The binder covered a surface made mostly of loops, with a short stretch of strand, on archaeal small ribosomal subunit protein eS6. This surface mixed aromatic side chains with basic ones. The binder was a 122-residue nanobody, numbered sequentially along its chain, as was the target. All structures and effects on binding came from computation, not experiment.

Target sequence: MVSFKLVIGSKDGKCVQKEVQEPEAKTLLGKKIGDMISGDHLGFAGYEFQITGGSDYCGFPMRKDIEGFSRKKILAVEAIGLRKKAKGVRTRKTICGNTIHPKISQVNLKITKEGKEPIVAPPKTEEKK

Starting design: QVQLQESGGGLVQAGGSLRLSCAVSGSIRGSLLLDWYRQAPGKQRELVASLFDEDWRFYADSVKGRFTITRDNAKNTVYLQMNSLKPEDTAVYYCHALFEDEENPRDADEYWGQGTQVTVSS

A model of the two together, with the target as the first chain:
């Protein structure tokens, strides 16, 4: 069964999380970072979103410039403050492709059109059992 | 190490069909991902078709309805059936596979084939 955690950022900088499952989650399969999607099938009537990123089941971040479902190891300088402060030290990081598949865990969305109801009302999912 | 070898490419007229094969030197059971990509001259490599796990297939919009990806676990082979070929399908086609480590999926092994040329003449 396909499910995703949606992380939705509003214009005022607030984030809302919602888990979606089949059949709603299927509408995201095959979409890429940068694609516009309708919120109507995701429980956000009237909203439109842009996919800005995500991560797979292993936690590897999706990258817009990596086609498809491949993984890639890159040399990256670690961010200051998150780990041992060793400026200039390169570490290998794994990233994944730009396309949503069944083993993506998280999809990041940006609101591009507001719907009828506010998203930032008390955060709760009307999940189905 | 696992090796992927594509075959079945060639020259075909528009409207024709080809079947590509990707022979895998190890078992394809337990693969997470078995894919076909293609790269036309001067363009970036693009995903064409994918098999995830056992049940999910993906097709790029440009090939949906015309291409079919399948696998034969007994022969350790992945196939791409390409029907109704168009000149814009001309590219080098690459087989790609991702095998999870059972103990640590973050250590998955990724393999690419050397590619097979498909040329579709008008």
């Amino acid at each position: 069964m396909v499910s995703f955690k949606l992380v939705i950022g509003s214009k005022d900088g607030k984030c809302v999380q919602k888990e979606v499952q089949e059949p709603e989650a299927k509408t995201l399969l095959g979409k890429k970072i940068g694609d516009m999607i309708s919120g109507d099938h995701l429980g956000f009537a009237g909203y439109e979103f842009q996919i800005t990123g995500g991560s797979d089941y292993c936690g590897f971040p999706m990258r817009k410039d990596i086609e498809g479902f491949s993984r890639k190891k890159i040399l990256a300088v670690e961010a200051i403050g998150l780990r041992k402060k060793a400026k200039g030290v390169r570490t290998r990081k794994t990233i994944c492709g730009n396309t949503i598949h069944p083993k993506i865990s998280q999809v990041n969305l940006k609101i591009t059109k507001e719907g009828k109801e506010p998203i930032v009302a008390p955060p709760k999912t009307e999940e189905k059992k | 190490q696992v090796q992927l070898q594509e075959s079945g490419g060639g020259l075909v007229q528009a409207g024709g069909s080809l079947r590509l094969s990707c022979a895998v030197s190890g078992s394809i059971r337990g693969s997470l991902l078995l894919d076909w990509y293609r790269q036309a001259p001067g363009k970036q490599r693009e995903l064409v078709a994918s098999l995830f796990d056992e049940d999910w297939r993906f097709y790029a919009d440009s090939v949906k309805g015309r291409f079919t990806i399948t696998r034969d676990n007994a022969k350790n082979t992945v196939y791409l059936q390409m029907n109704s070929l168009k000149p814009e399908d001309t590219a080098v086609y690459y087989c790609h596979a991702l095998f999870e480590d059972e103990e640590n999926p973050r250590d998955a092994d990724e393999y690419w084939g050397q590619g097979t040329q498909v040329t579709v003449s008008s």

In the starting model, binder residues from the framework, CDR1 and CDR2 surrounded target Phe69, while CDR3 reached target Tyr57, Cys58, Phe60, Ser70 and Arg71. Each variant was made from, and compared with, the best design so far, called the working design.

Computationally, the binder carrying Leu98Met in CDR3 bound more favorably than the starting design. Leu98 had packed against target Arg71, and the unbranched, more flexible methionine also reached Ser70, which may have improved the fit. Binder Glu100 and Glu110 gained salt bridges to target Arg71 and Lys72, respectively, while framework Tyr37 lost its contacts. This variant became the working design.

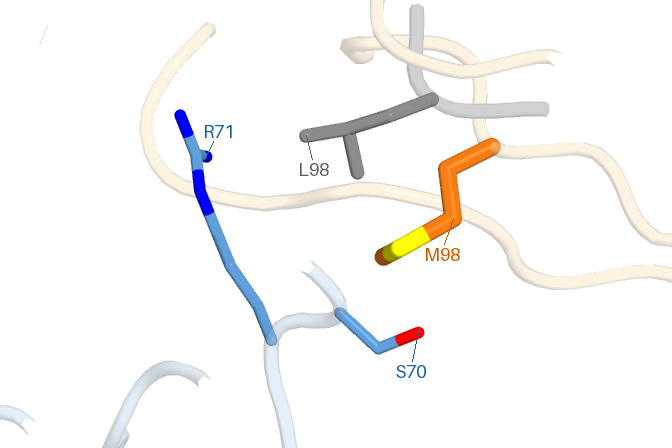
Leu98Met beside target Ser70 and Arg71, with the old side chain in gray, the new one in orange and target residues in blue. These views use one predicted model apiece and draw its polar contacts as dashes; a bond that most other predictions lack is treated as absent in the text.

Leu32Pro+Pro105Gly reduced predicted binding. Leu32 in CDR1 had grazed target Tyr57 and Arg71, and the backbone of Pro105 in CDR3 had hydrogen-bonded to Arg71. Neither replacement held a steady contact, and the pose shifted. Adding or removing a proline alters backbone freedom, so either mutation could have disturbed its loop.

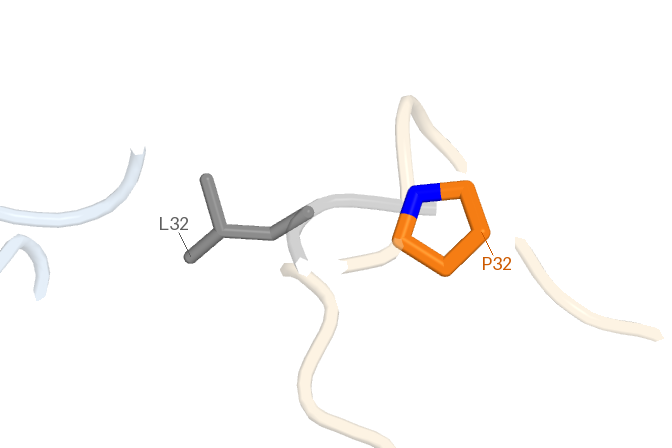
Leu32Pro, with the old binder laid onto the new pose and no target residue close enough to draw.

Incorporating Asp107Ile+Glu110Asp in CDR3 boosted predicted affinity. Asp107 had made no steady contact, whereas isoleucine brushed target Arg71. The shorter Asp110 lost the salt bridge to target Lys72, which was evidently dispensable, and binder Leu33 gained packing on target Ser70. Neither mutation could be credited alone, and both entered the working design.

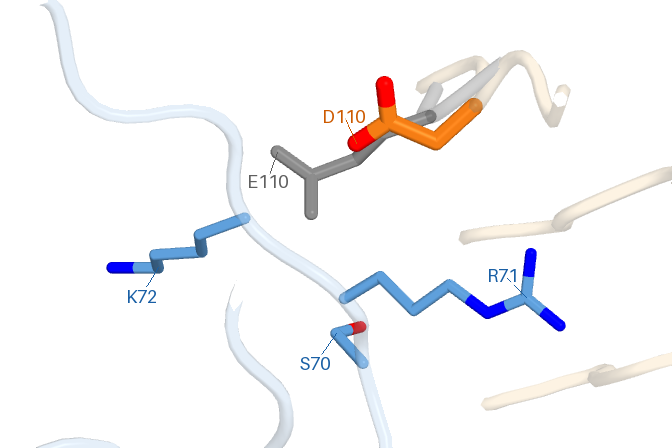
Glu110Asp with target Ser70, Arg71 and Lys72.

After Arg106Ile in CDR3, predicted binding fell sharply. Arg106 had hydrogen-bonded to the backbone of target Cys58 and packed against Cys58 and Phe60. The variant could not be placed reliably on the target, plausibly because isoleucine has neither arginine's reach nor its side-chain hydrogen-bond donors.

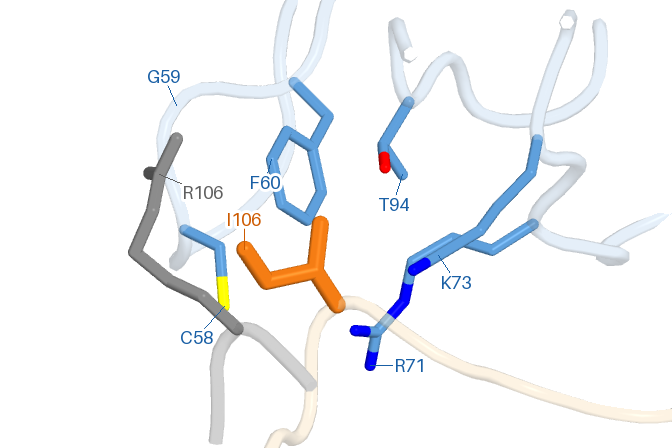
Arg106Ile with target residues including Cys58, Gly59 and Phe60.

In the Phe52Leu+Ala108Gly variant, modelled binding was far weaker than in the working design. Phe52 in CDR2 had packed against target Phe69, His101, Pro102 and Lys103, while Ala108 in CDR3 only skimmed Arg71. No dependable complex emerged. Loss of the aromatic ring was a plausible cause, but glycine could also have loosened CDR3.

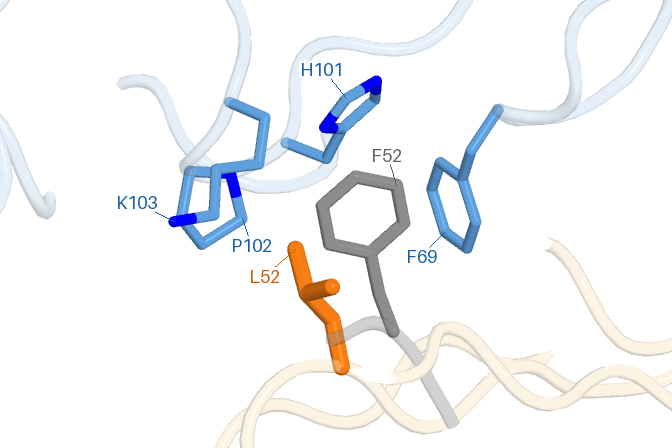
Phe52Leu with target Phe69, His101, Pro102 and Lys103.

Ser50Thr in CDR2 roughly tied with the working design in predicted binding. Both side chains packed against target Phe69, suggesting room for an extra methyl group but no benefit from it. Ser50 was retained.

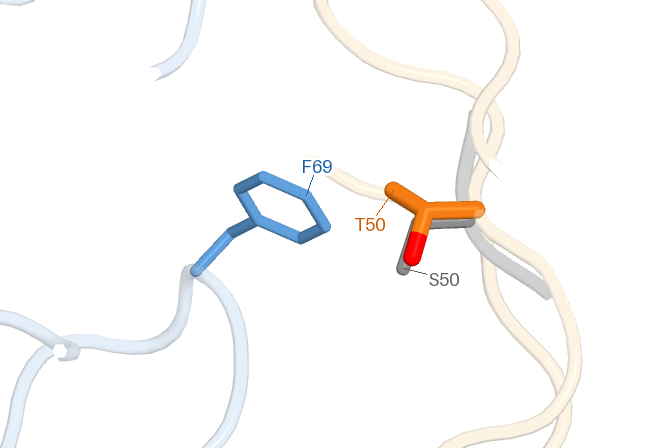
Ser50Thr beside target Phe69.

The binder carrying Phe58Trp in CDR2 was computed to bind comparably to the working design. Phenylalanine had touched target Gly30, Phe69 and Thr99, whereas tryptophan kept only Phe69, apparently at no net cost. The variant was not adopted.

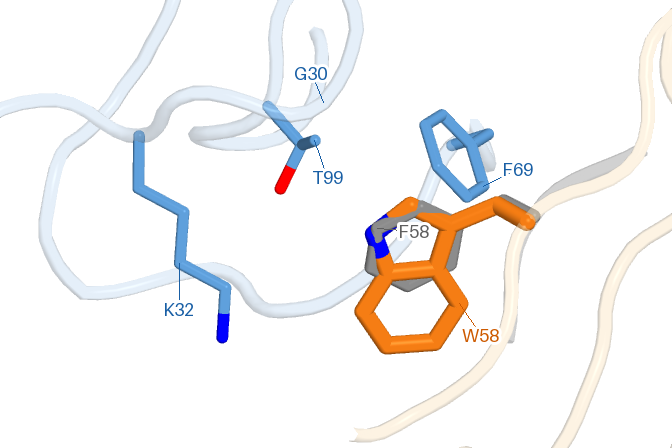
Phe58Trp with target Gly30, Lys32, Phe69 and Thr99.

Ile28Ser+Phe58Trp boosted predicted binding. Trp58 again packed only on target Phe69, and position 28 in CDR1 had no steady target contact before or after. Since Phe58Trp alone had been neutral, the gain pointed to Ser28, by itself or together with Trp58, although the contacts did not explain it. Both mutations were carried forward.

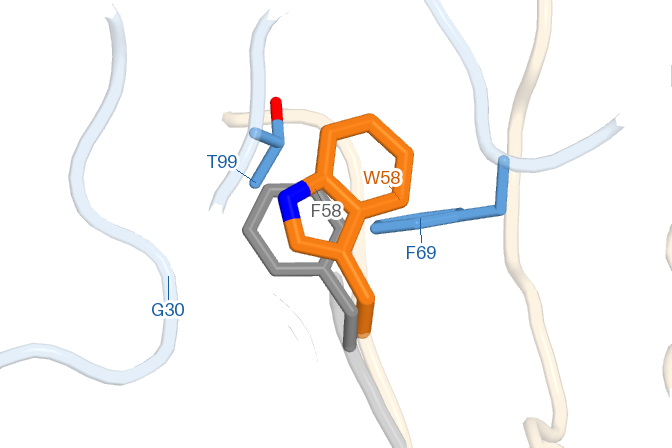
Phe58Trp with target Gly30, Phe69 and Thr99.

Incorporating Glu54Asp+Ala108Thr left predicted affinity about the same. Position 54 in CDR2 stayed clear of the target. Thr108 packed more fully on target Arg71 than alanine had, and binder Pro105 gained contact with target Cys58, but binder Glu100 lost its salt bridge to Arg71. These changes may have offset one another, and the working design was kept.

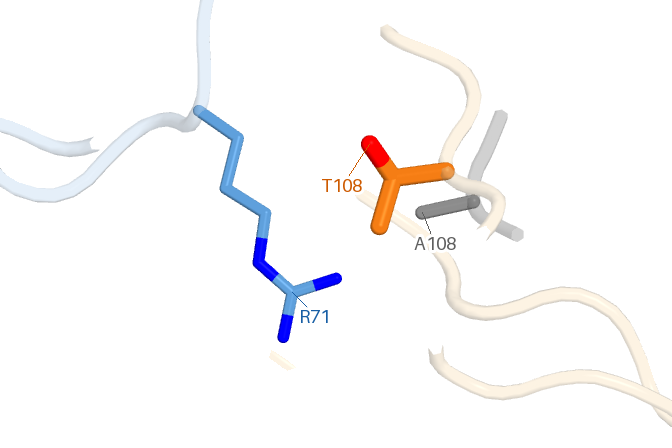
Ala108Thr beside target Arg71.

With Leu32Met+Glu54Asp, predicted binding declined. Leu32 had lightly touched target Tyr57, Arg71 and Lys103, while methionine settled on Tyr57 alone. Asp54 again made no steady contact, and its presence in the preceding neutral variant cast suspicion on Met32.

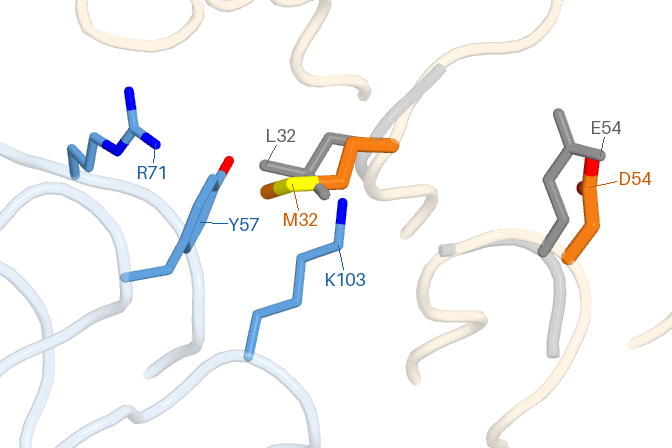
Leu32Met+Glu54Asp, with target Tyr57, Arg71 and Lys103.

In the Asp55Gly+Phe99Trp variant, computed binding was much weaker. Neither position, in CDR2 and CDR3 respectively, steadily touched the target before or after. Binder Phe52 lost target Lys103, but new contacts appeared elsewhere, so the interface offered little explanation. An indirect effect on loop shape was possible.

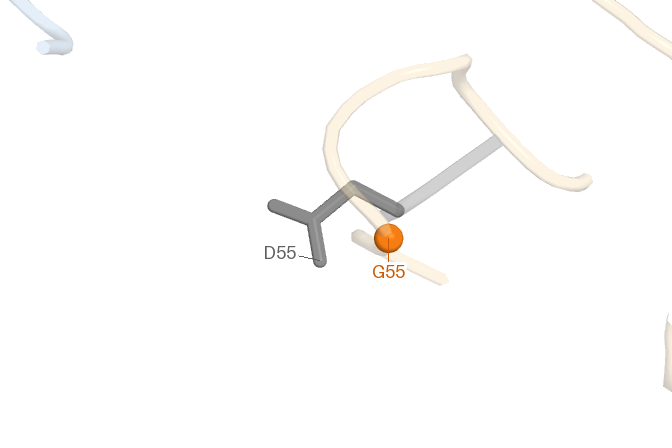
Asp55Gly, with no target residue close enough to draw.

For Asp53Glu in CDR2, the predicted advantage lay with the working design, by a wide margin. Aspartate had only brushed target Lys103, while the longer glutamate packed against it and formed a salt bridge. However, neighboring binder Phe52 lost contact with target Phe69. An exposed charge pair may have been poor compensation for that aromatic packing.

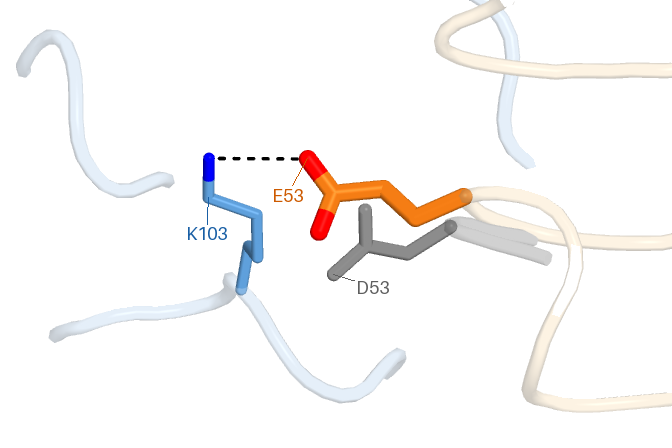
Asp53Glu beside target Lys103.

Computationally, the binder carrying Leu32Met+Ala108Thr bound less favorably than the working design. Met32 again packed only on target Tyr57, and Thr108 merely grazed Arg71, as alanine had. Binder Phe52 lost its packing on target Phe69 and binder Glu100 its salt bridge to Arg71, either of which could have contributed.

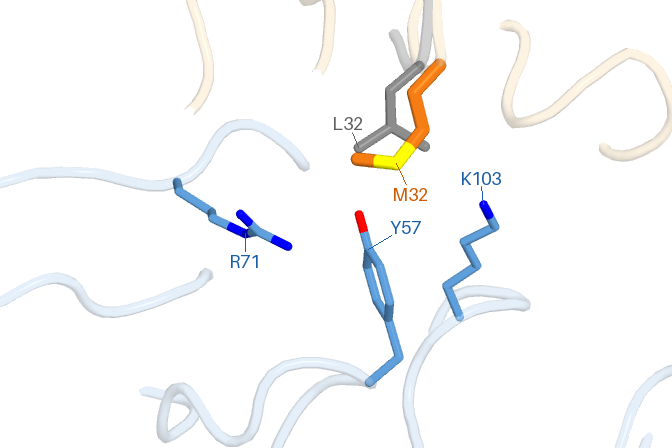
Leu32Met with target Tyr57, Arg71 and Lys103.

Leu32Met alone reduced predicted binding. This time methionine packed on target Lys103 instead of Tyr57. Every Met32 variant had thus fared worse, whichever partner the side chain found, suggesting that branched leucine better suited this site or supported CDR1.

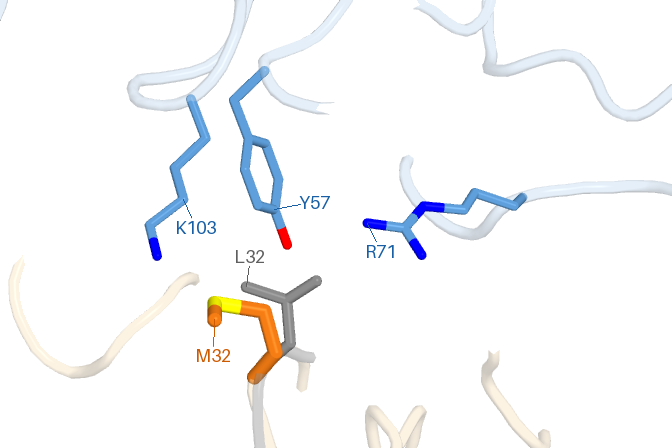
Leu32Met as a single mutation, with target Tyr57, Arg71 and Lys103.

Incorporating Ala108Thr alone did not appreciably alter predicted affinity, and it was not adopted. Threonine packed on target Arg71 and binder Pro105 reached target Cys58, again at the expense of the salt bridge from binder Glu100. This supported Met32 as the main liability in the earlier Leu32Met+Ala108Thr pair.

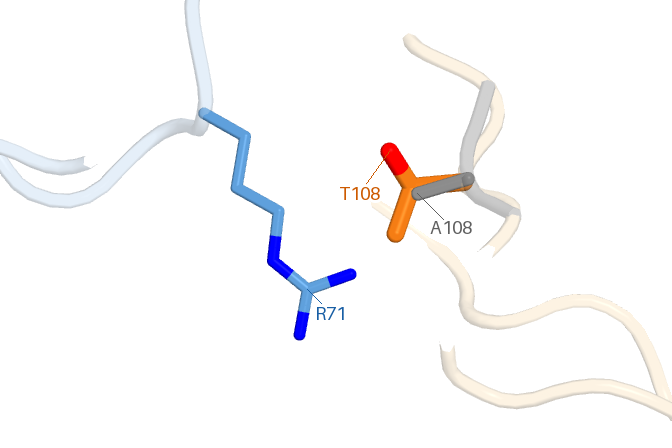
Ala108Thr as a single mutation, beside target Arg71.

After Phe52Thr+Arg106Met, predicted binding dropped steeply, and the model gave no trustworthy placement. The mutations removed both the ring lying against target Phe69, His101, Pro102 and Lys103 and the hydrogen-bond donor to the Cys58 backbone. Methionine is long but cannot supply that bond. The two effects could not be separated.

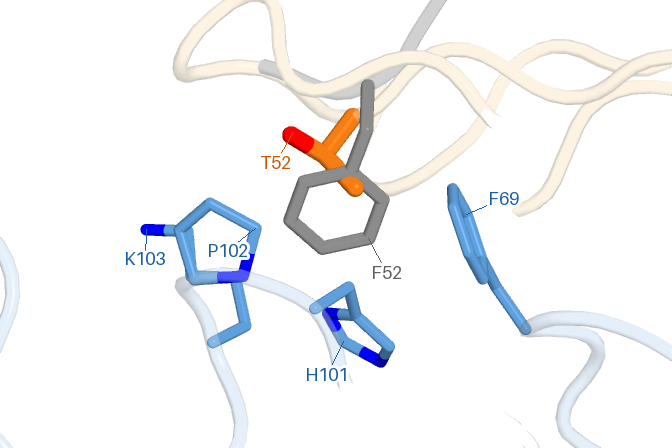
Phe52Thr with target Phe69, His101, Pro102 and Lys103.

In the Ser50Asn+Ala108Leu variant, modelled binding was far weaker, and the binder's position was uncertain. Ser50 had packed on target Phe69, and Ala108 had lain at the edge of Arg71. Both sites had tolerated threonine, so the larger replacements may have crowded one or both.

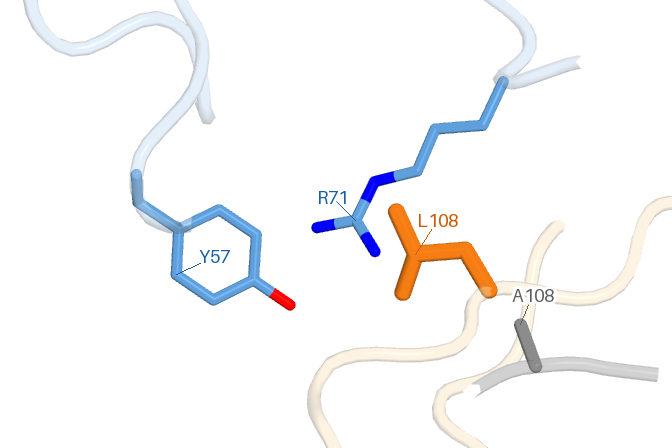
Ala108Leu with target Tyr57 and Arg71.

For Trp58Tyr+Met98Glu, the predictions strongly favored the working design. Tyr58 preserved packing on target Phe69. Glu98 hydrogen-bonded to target Ser70 but gave up methionine's packing on Ser70 and Arg71, and binder Phe52 lost Phe69. A charge at a packing site may have been costly, although neither mutation was tested alone.

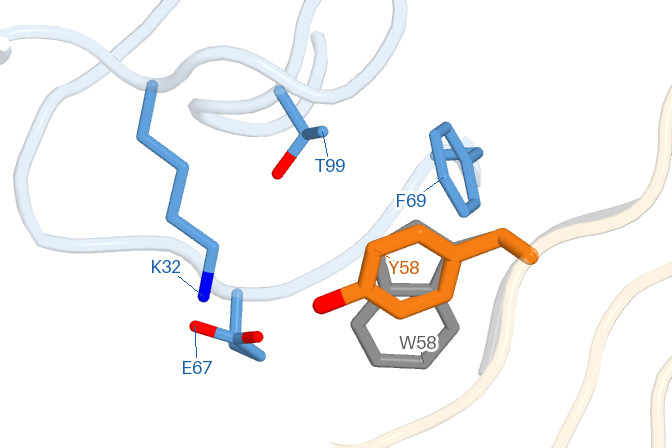
Trp58Tyr with target Lys32, Glu67, Phe69 and Thr99.

The best design overall carried Ile28Ser+Phe58Trp+Leu98Met+Asp107Ile+Glu110Asp. It was predicted to bind far better than the starting design, with moderate confidence in the modelled interface.

Final design: QVQLQESGGGLVQAGGSLRLSCAVSGSSRGSLLLDWYRQAPGKQRELVASLFDEDWRWYADSVKGRFTITRDNAKNTVYLQMNSLKPEDTAVYYCHAMFEDEENPRIADDYWGQGTQVTVSS

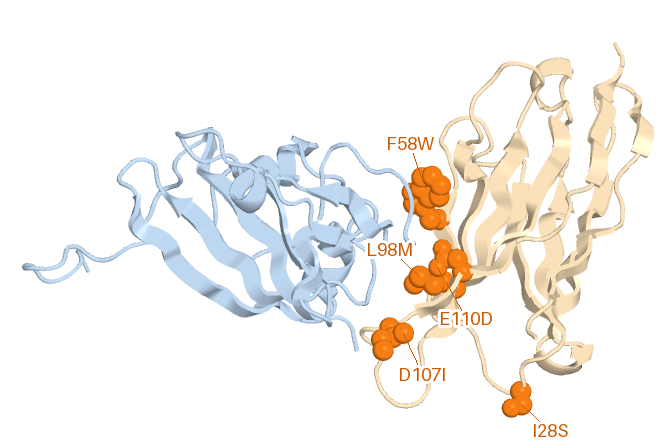
The final complex, with the target in pale blue, the binder in pale orange and side chains that differ from the start as orange spheres.

Overall, the predictions favored a largely hydrophobic enclosure for target Phe69, formed by binder Leu33, Leu47, Ser50, Phe52, Trp56 and Trp58. Within it, they favored serine or threonine at position 50, phenylalanine or tryptophan at 58, and retention of Phe52, whose ring shared target His101 and Pro102 with Trp56. In CDR3, they favored methionine at 98 against target Ser70 and Arg71, and arginine at 106 against Cys58 and Phe60. Binder Glu100 and the Pro105 backbone supplied polar contacts to target Tyr57 and Arg71.

The predictions argued against isoleucine at binder position 106, methionine at 32 and glutamate at 53. Smaller side chains at 52, enlargement beyond threonine at 50 or 108, a charge at 98 and new glycines in the loops were also suspect, though seen only in paired mutations. Salt bridges to the target's lysines were an unreliable guide to predicted affinity, whereas every variant in which binder Phe52 left target Phe69 fared worse.